The target is a bacterial threonyl/alanyl tRNA synthetase SAD domain-containing protein.

Target sequence: MDKQLNEHNKSEHAPSHTAEHLLNQTMVRMFGCERSRNAHIERMKSKISYHIQVKPTDAQVDGIVQKMNELIQANLPVSYHYYIQQDLPEDISTERLPENASETVRVVRIGDYDACLCAGNHVNSTSEIGEFILLGTNWDEEKKNFRIRYKVKPLSE

Starting minibinder sequence: SMTEEQLERLMDLMYRYQNGDKSVQEDLIELQLRVANSYEDFDDEAFDGMTEDELAEELMRRVWEKFLKKQ

Computed backbone of the complex, before any changes:
């Protein structure tokens, strides 16, 4: 299984990585943007950028955080599905495939909420992500770039 | 910008950490990042890849020098 995806690698923090998948889909649904191709995942600080046309309001940012924690509390299953590339469902974006991706690829599904190509490590269900905690946001008006900085924190002691 | 509640908590966590209580390290890093990221001229890319020990120490210096001294 190829590990070549947008800045992900074998040492990624699985809870933060699964949170990234939920966040991508949340941003797609809330803003109609593309999934991010620019993410950096660390246990204590992760960041991910999106190209969107209008600076999110404070209420929209609060809505992102609320939605993320709702999805986590819903405890959606995380499942893996293997395909030959030519058999990929049409709704799966291939933008994250590297030029040298193997013929067999893996789709990671999170309940009925998200599905995307990914070879990295994930939790088994969304409650294992923990609480989604916003560390900050940045907006670049010239580039129309919105960056979200976050961490996740286990729900149980 | 930092609220009075954030400052009080930050000072408490910094005090405990500097006196050897490593159990507060993650809470300290989290609060330091929230405070630092609230300023437009803070860029956390210089901190990418640091260990958690390095991150706690470097954020402590940067938050103190840039944000606390000005308060």
């Amino acid at each position: 299984m190829d590990k070549q995806l947008n800045e992900h690698n074998k040492s990624e923090h699985a809870p933060s990585h699964t949170a990234e998948h939920l966040l991508n889909q949340t941003m797609v649904r809330m803003f109609g943007c593309e999934r991010s191709r620019n993410a950096h995942i660390e246990r204590m600080k992760s960041k991910i950028s999106y190209h969107i046309q209008v600076k999110p309001t404070d209420a929209q940012v609060d809505g992102i955080v609320q939605k993320m924690n709702e999805l986590i509390q819903a405890n959606l299953p995380v499942s893996y599905h293997y395909y030959i590339q030519q058999d990929l469902p049409e709704d799966i974006s291939t933008e994250r495939l590297p030029e040298n991706a193997s013929e067999t690829v893996r789709v990671v599904r999170i309940g009925d909420y998200d599905a995307c190509l990914c070879a990295g490590n994930h939790v088994n269900s969304t409650s294992e992500i923990g609480e989604f905690i916003l560390l900050g946001t940045n907006w670049d008006e010239e580039k129309k770039n919105f960056r979200i900085r976050y961490k996740v924190k286990p729900l149980s002691e | 910008s930092m609220t009075e509640e954030q400052l009080e908590r930050l000072m408490d966590l910094m005090y405990r950490y500097q006196n050897g209580d490593k159990s507060v390290q993650e809470d300290l890093i989290e609060l330091q990042l929230r405070v630092a990221n609230s300023y437009e001229d803070f860029d956390d890319e210089a901190f990418d890849g640091m260990t958690e020990d390095e991150l706690a120490e470097e954020l402590m210096r940067r938050v103190w020098e840039k944000f606390l001294k000005k308060q």

Every structure and every effect on binding described here comes from computation, not from experiment.

Judged against the starting design, the R34->K + E45->M mutant is predicted to hold the target far more loosely. In the parent, binder R34 on helix 2 rests against target L135, and binder E45, in a loop, forms salt bridges with target K47 and R147. The mutant has no reliable pose. Lysine keeps the charge at 34, whereas methionine removes the charge at 45, making the latter the likelier cause, although the pair does not separate them. Neither substitution is kept.

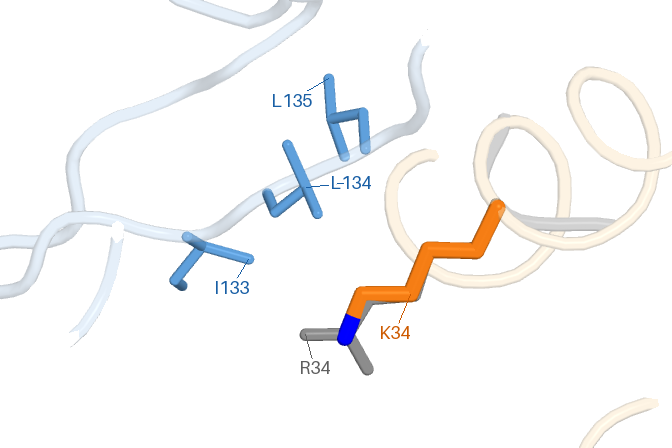
R34->K is shown near target I133, L134 and L135, with the old side chain gray, the new one orange and target residues blue. Each close-up shows one of several predicted models, with close polar atoms joined by dashes; the description keeps to bonds found in a majority of the models.

The predicted grip of the N37->S mutant on the target loosens sharply. Binder N37, on helix 2, hydrogen-bonds to the backbone of target L135, and with serine the complex cannot be placed with confidence. Serine is also polar, but it is shorter and probably cannot reach the edge of that strand. Asparagine is retained.

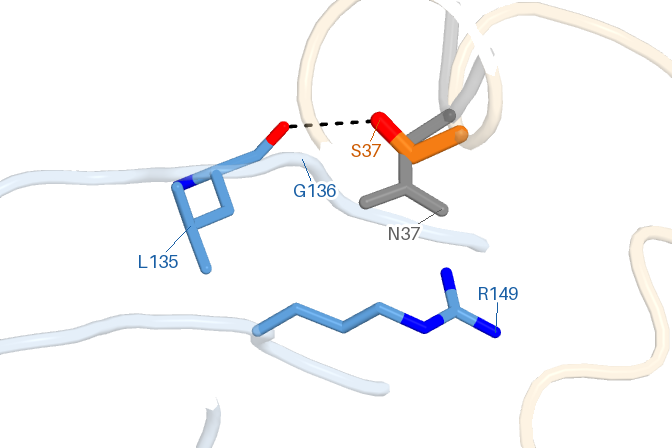
N37->S is shown with target L135, G136 and R149.

The modeled interaction made by the E26->D mutant gains strength over the parent. On helix 2, both the old glutamate and the new aspartate form a salt bridge with target R43 and lie against target M44. Since the partners are the same, the contacts do not explain the gain; a shorter side chain may hold the same charge in place with less flexibility. This mutant becomes the parent.

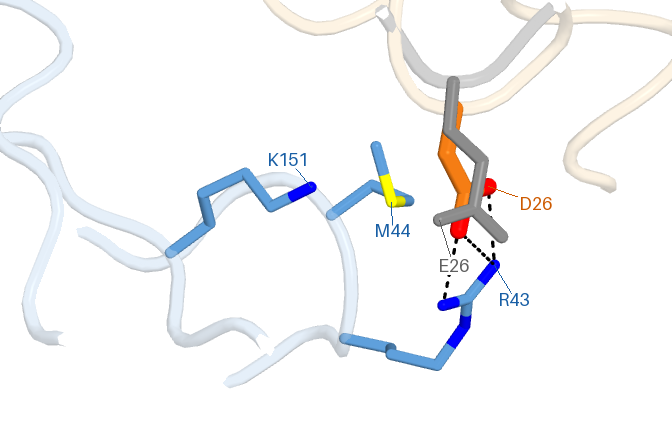
E26->D is shown with target R43, M44 and K151.

What D26->S produces is much weaker predicted binding. The parent's aspartate pairs with target R43 and touches M44, whereas the serine mutant yields no trustworthy complex. Both acids support binding here and this small neutral residue does not, which suggests that R43 needs a negative partner at this position. D26 stays.

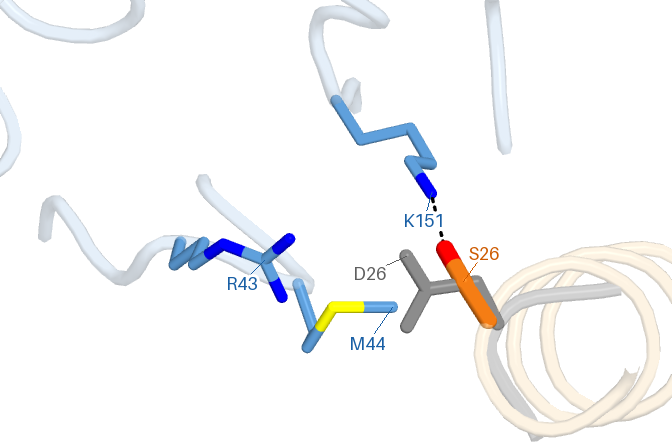
D26->S is shown with target R43, M44 and K151.

E30->K may render the binder far less potent than the parent at binding the target, according to the prediction. Binder E30, on helix 2, lies against target I133 and K151 and forms a salt bridge with the latter. No dependable pose emerges for the mutant. Lysine could offer similar aliphatic packing, but it would put a positive charge beside K151, probably turning attraction into repulsion. The substitution is discarded.

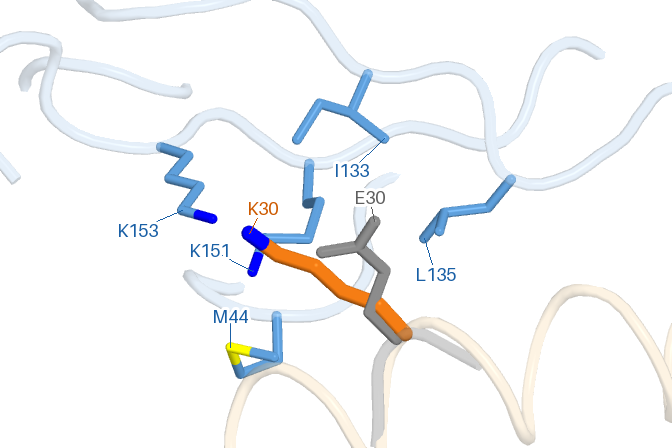
E30->K, laid onto the parent's pose, is shown with target M44, I133, L135, K151 and K153.

The modeled complex suggests that D26->Y + D44->E greatly loosens binding relative to the parent. Beforehand, binder D26 engages target R43 and M44, and the binder's loop residue D44 forms salt bridges with target K47 and R149; afterward, the binding mode is uncertain. Tyrosine removes the charge at 26, as serine does, and adds bulk, which could account for the loss. The longer acid at 44 cannot be judged separately. Both are dropped.

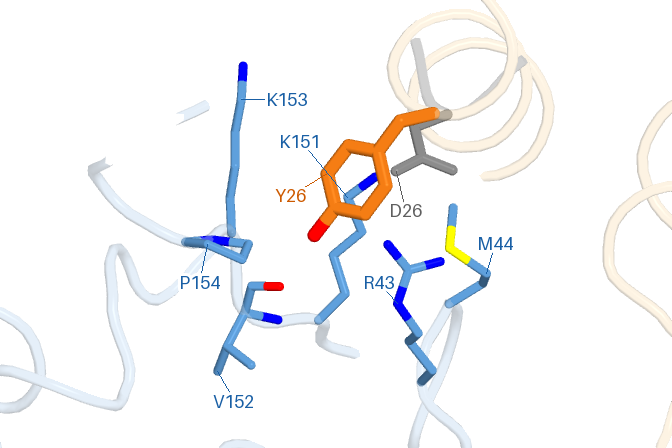
D26->Y is shown with target R43, M44, K151, V152, K153 and P154.

Compared with the parent, the D26->N + D48->L mutant has a much looser predicted hold on the target. Asparagine resembles aspartate in shape but cannot form its salt bridge with target R43. Binder D48, in the loop, sits against target H40 and pairs with target K45 and K47, despite the nearby like charge of target E42. Leucine would relieve that repulsion but give up the salt bridges. The mutant has no settled pose, and either lost charge could be responsible. The parent is unchanged.

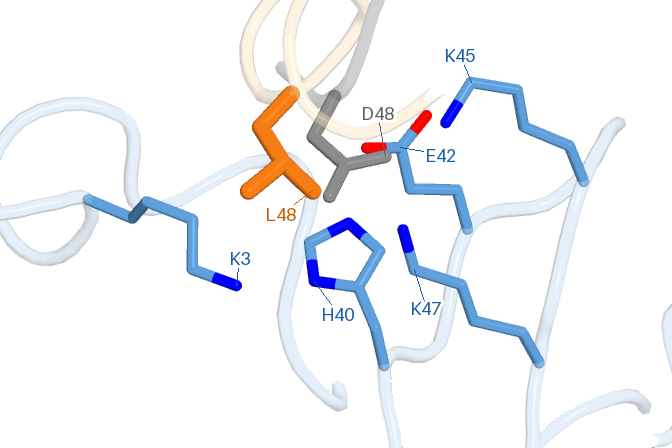
D48->L, laid onto the parent's pose, is shown with target K3, H40, E42, K45 and K47.

The computed grip of the R34->K + E65->A mutant tightens. Binder K34 rests against target L135 just as arginine does, presumably through the aliphatic stretch they share. Position 65, on helix 3, makes no lasting target contact as either residue. The contacts therefore do not explain the gain, and neither substitution can be credited alone. Lysine is evidently tolerated at 34, which points further toward E45->M as the problem in the first mutant, although the parents differ. Both substitutions are carried forward.

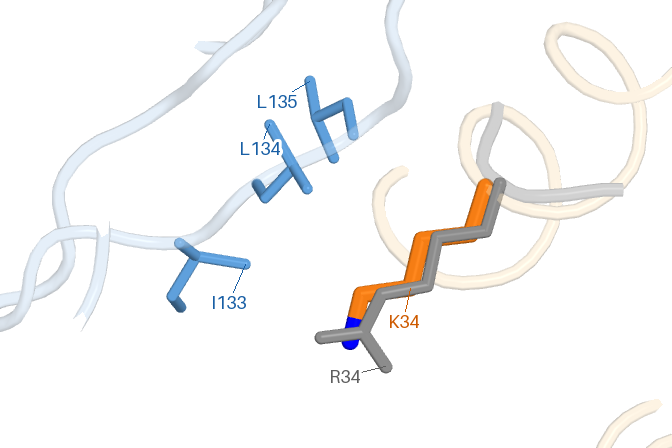
R34->K is shown with target I133, L134 and L135.

The interaction made by the M50->Q mutant is predicted to keep about the strength of the parent's. This binder loop position has no persistent contact with the target before or after, consistent with its tolerating a more polar side chain of similar size. The parent keeps M50.

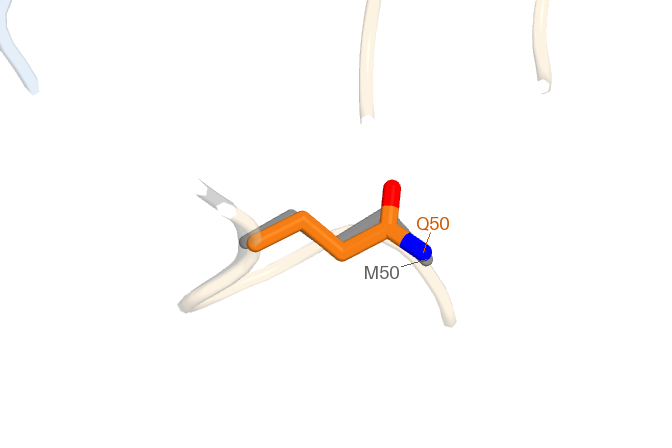
M50->Q is shown, with no target residue close enough to be drawn.

E45->F + D48->R produces far weaker binding in the prediction. In the current parent, binder E45 pairs with target R147, while binder D48 contacts target H40, K45 and K47. The mutant cannot be positioned reliably. Arginine at 48 might complement target E42, but it would also face the lysines that aspartate attracts, and phenylalanine removes another acid from the same loop. The loop probably becomes a poor match for this basic surface, though the share of each substitution is unknown. Neither is retained.

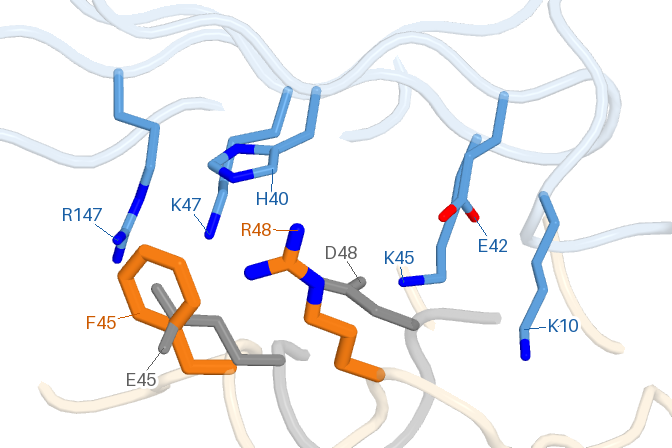
D48->R and E45->F are shown with target K10, H40, E42, K45, K47 and R147.

Relative to the parent, L55->K is expected to make the binder much less potent at binding the target. Binder L55, on helix 3, packs against target K45, probably along its hydrocarbon portion. The mutant gives no credible pose. A lysine here would likely replace nonpolar packing with repulsion between positive charges, and it could also disturb the binder's own fold. Leucine stays.

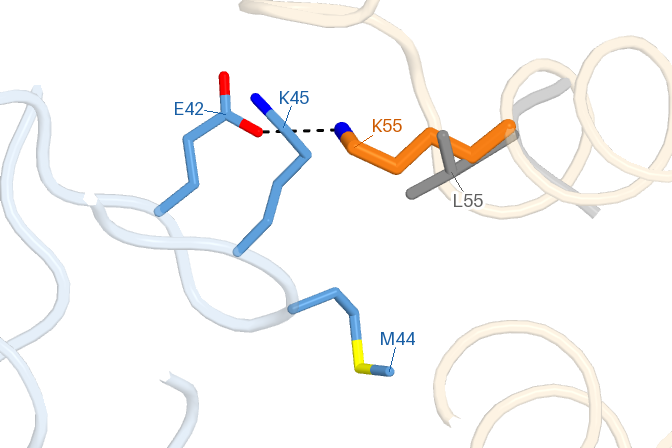
L55->K is shown with target E42, M44 and K45.

Modeling suggests that F47->M tightens binding relative to the parent. This binder loop residue only grazes target K45, whether it is phenylalanine or methionine. Elsewhere, the salt bridge between binder E45 and target R147 disappears, so that pairing seems dispensable in this background. The contacts offer no clear reason for the gain, although a flexible methionine may let the loop settle differently. The mutant becomes the parent.

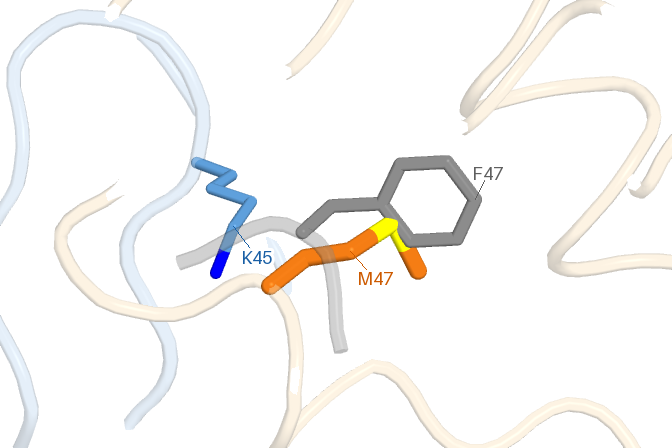
F47->M is shown with target K45.

Judged against the parent, the D27->W mutant's predicted hold is far looser. Binder D27, on helix 2, forms a salt bridge with target K153 in the starting design but only brushes it in the current parent. With tryptophan, no well-defined complex emerges. So faint a contact hardly explains so large a loss; the bulky ring may fit poorly, or the acid may help by attracting the basic surface from a distance. D27 is kept.

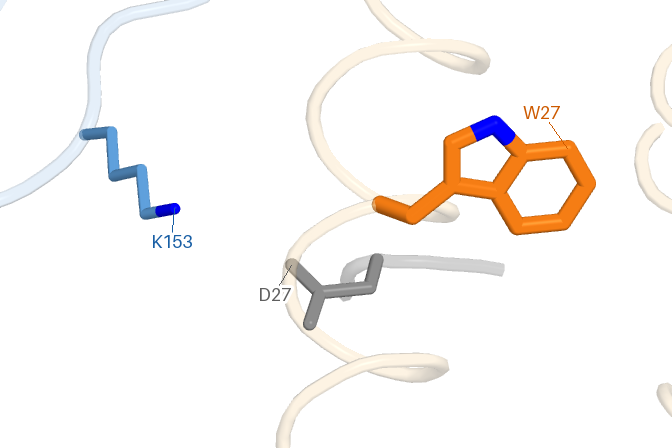
D27->W, laid onto the parent's pose, is shown with target K153.

The grip of the A36->M + E57->I mutant is predicted to tighten. Neither binder position, 36 on helix 2 or 57 on helix 3, touches the target consistently before or after. The larger or more hydrophobic side chains might stabilize the binder's helices, but the interface contacts give no explanation and the individual contributions are unresolved. Both substitutions pass into the parent.

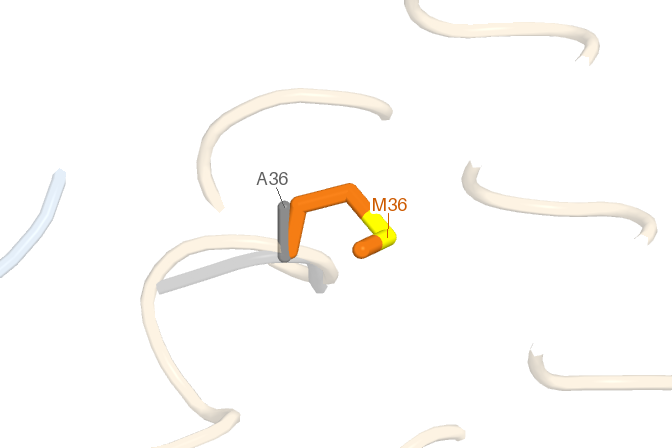
A36->M is shown, with no target residue near enough to be drawn.

The computed interaction made by the M2->I + D41->E mutant stays about as strong as the parent's. Both positions lie in binder loops and make no steady target contact with old or new side chains. A salt bridge between binder D44 and target K45, present in this parent, is lost without evident cost, perhaps because D44 has other basic partners. The substitutions are not adopted.

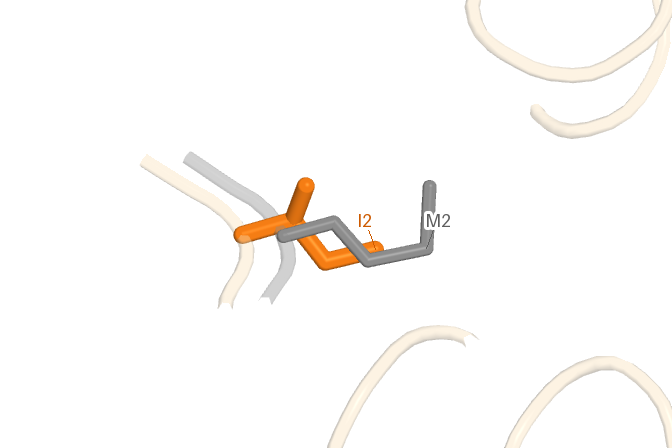
M2->I is shown, with no target residue close enough to be drawn.

What S23->T produces is essentially unaltered predicted binding. Neither serine nor threonine at this helix 2 position stays in contact with the target, so the added methyl group apparently has little to affect. S23 is retained.

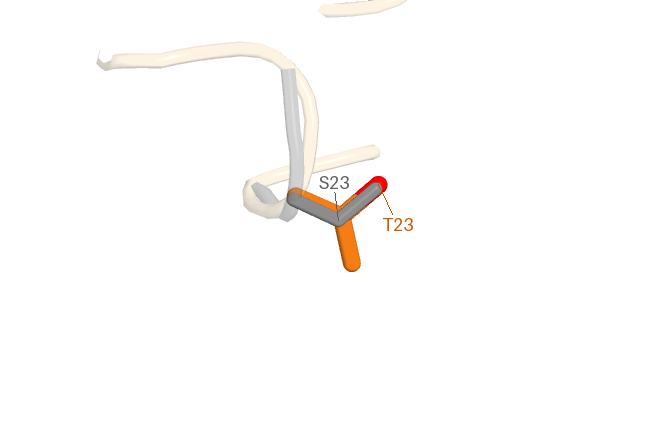
S23->T is shown, with no target residue near enough to be drawn.

The best design overall carries E26->D + R34->K + A36->M + F47->M + E57->I + E65->A. Its interface is modeled with confidence, and it is predicted to bind far better than the starting design.

Final sequence: SMTEEQLERLMDLMYRYQNGDKSVQDDLIELQLKVMNSYEDFDDEAMDGMTEDELAIELMRRVWAKFLKKQ

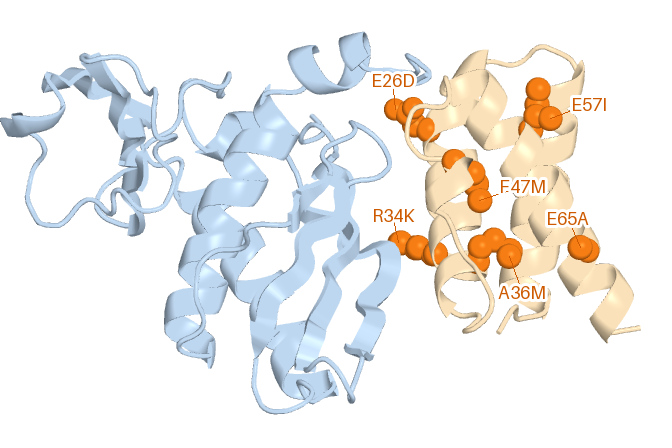
The whole final complex is shown with the target pale blue, the binder pale orange and the side chains that differ from the start as orange spheres.

The predictions favor a binder that meets this target's basic surface with acids and covers its exposed nonpolar groups. On binder helix 2, they favor an acid at 26 for target R43, with aspartate ahead of glutamate, and glutamate at 30 for target K151. Binder I29 covers target M44, while L33 and the aliphatic part of K34 cover target L135. Asparagine at 37 supplies a hydrogen bond to the L135 backbone.

In the binder's loop, D44 pairs with target K45, K47 and R149, D48 pairs with K45 and K47, and the backbone of G49 hydrogen-bonds to target E42. On helix 3, E52 engages target R43 and M44, and leucine is favored at 55 against target K45. Positions 29, 33, 49 and 52 are never varied, and 44, 45 and 48 change only in pairs, so their requirements are less certain.

The predictions disfavor serine at 26 or 37, tryptophan at 27, lysine at 30 or 55 and, more tentatively, removing acids from the loop. The predicted gains come from keeping the main charge pairs and packing contacts while making conservative changes at the interface or substitutions at and beyond its edge.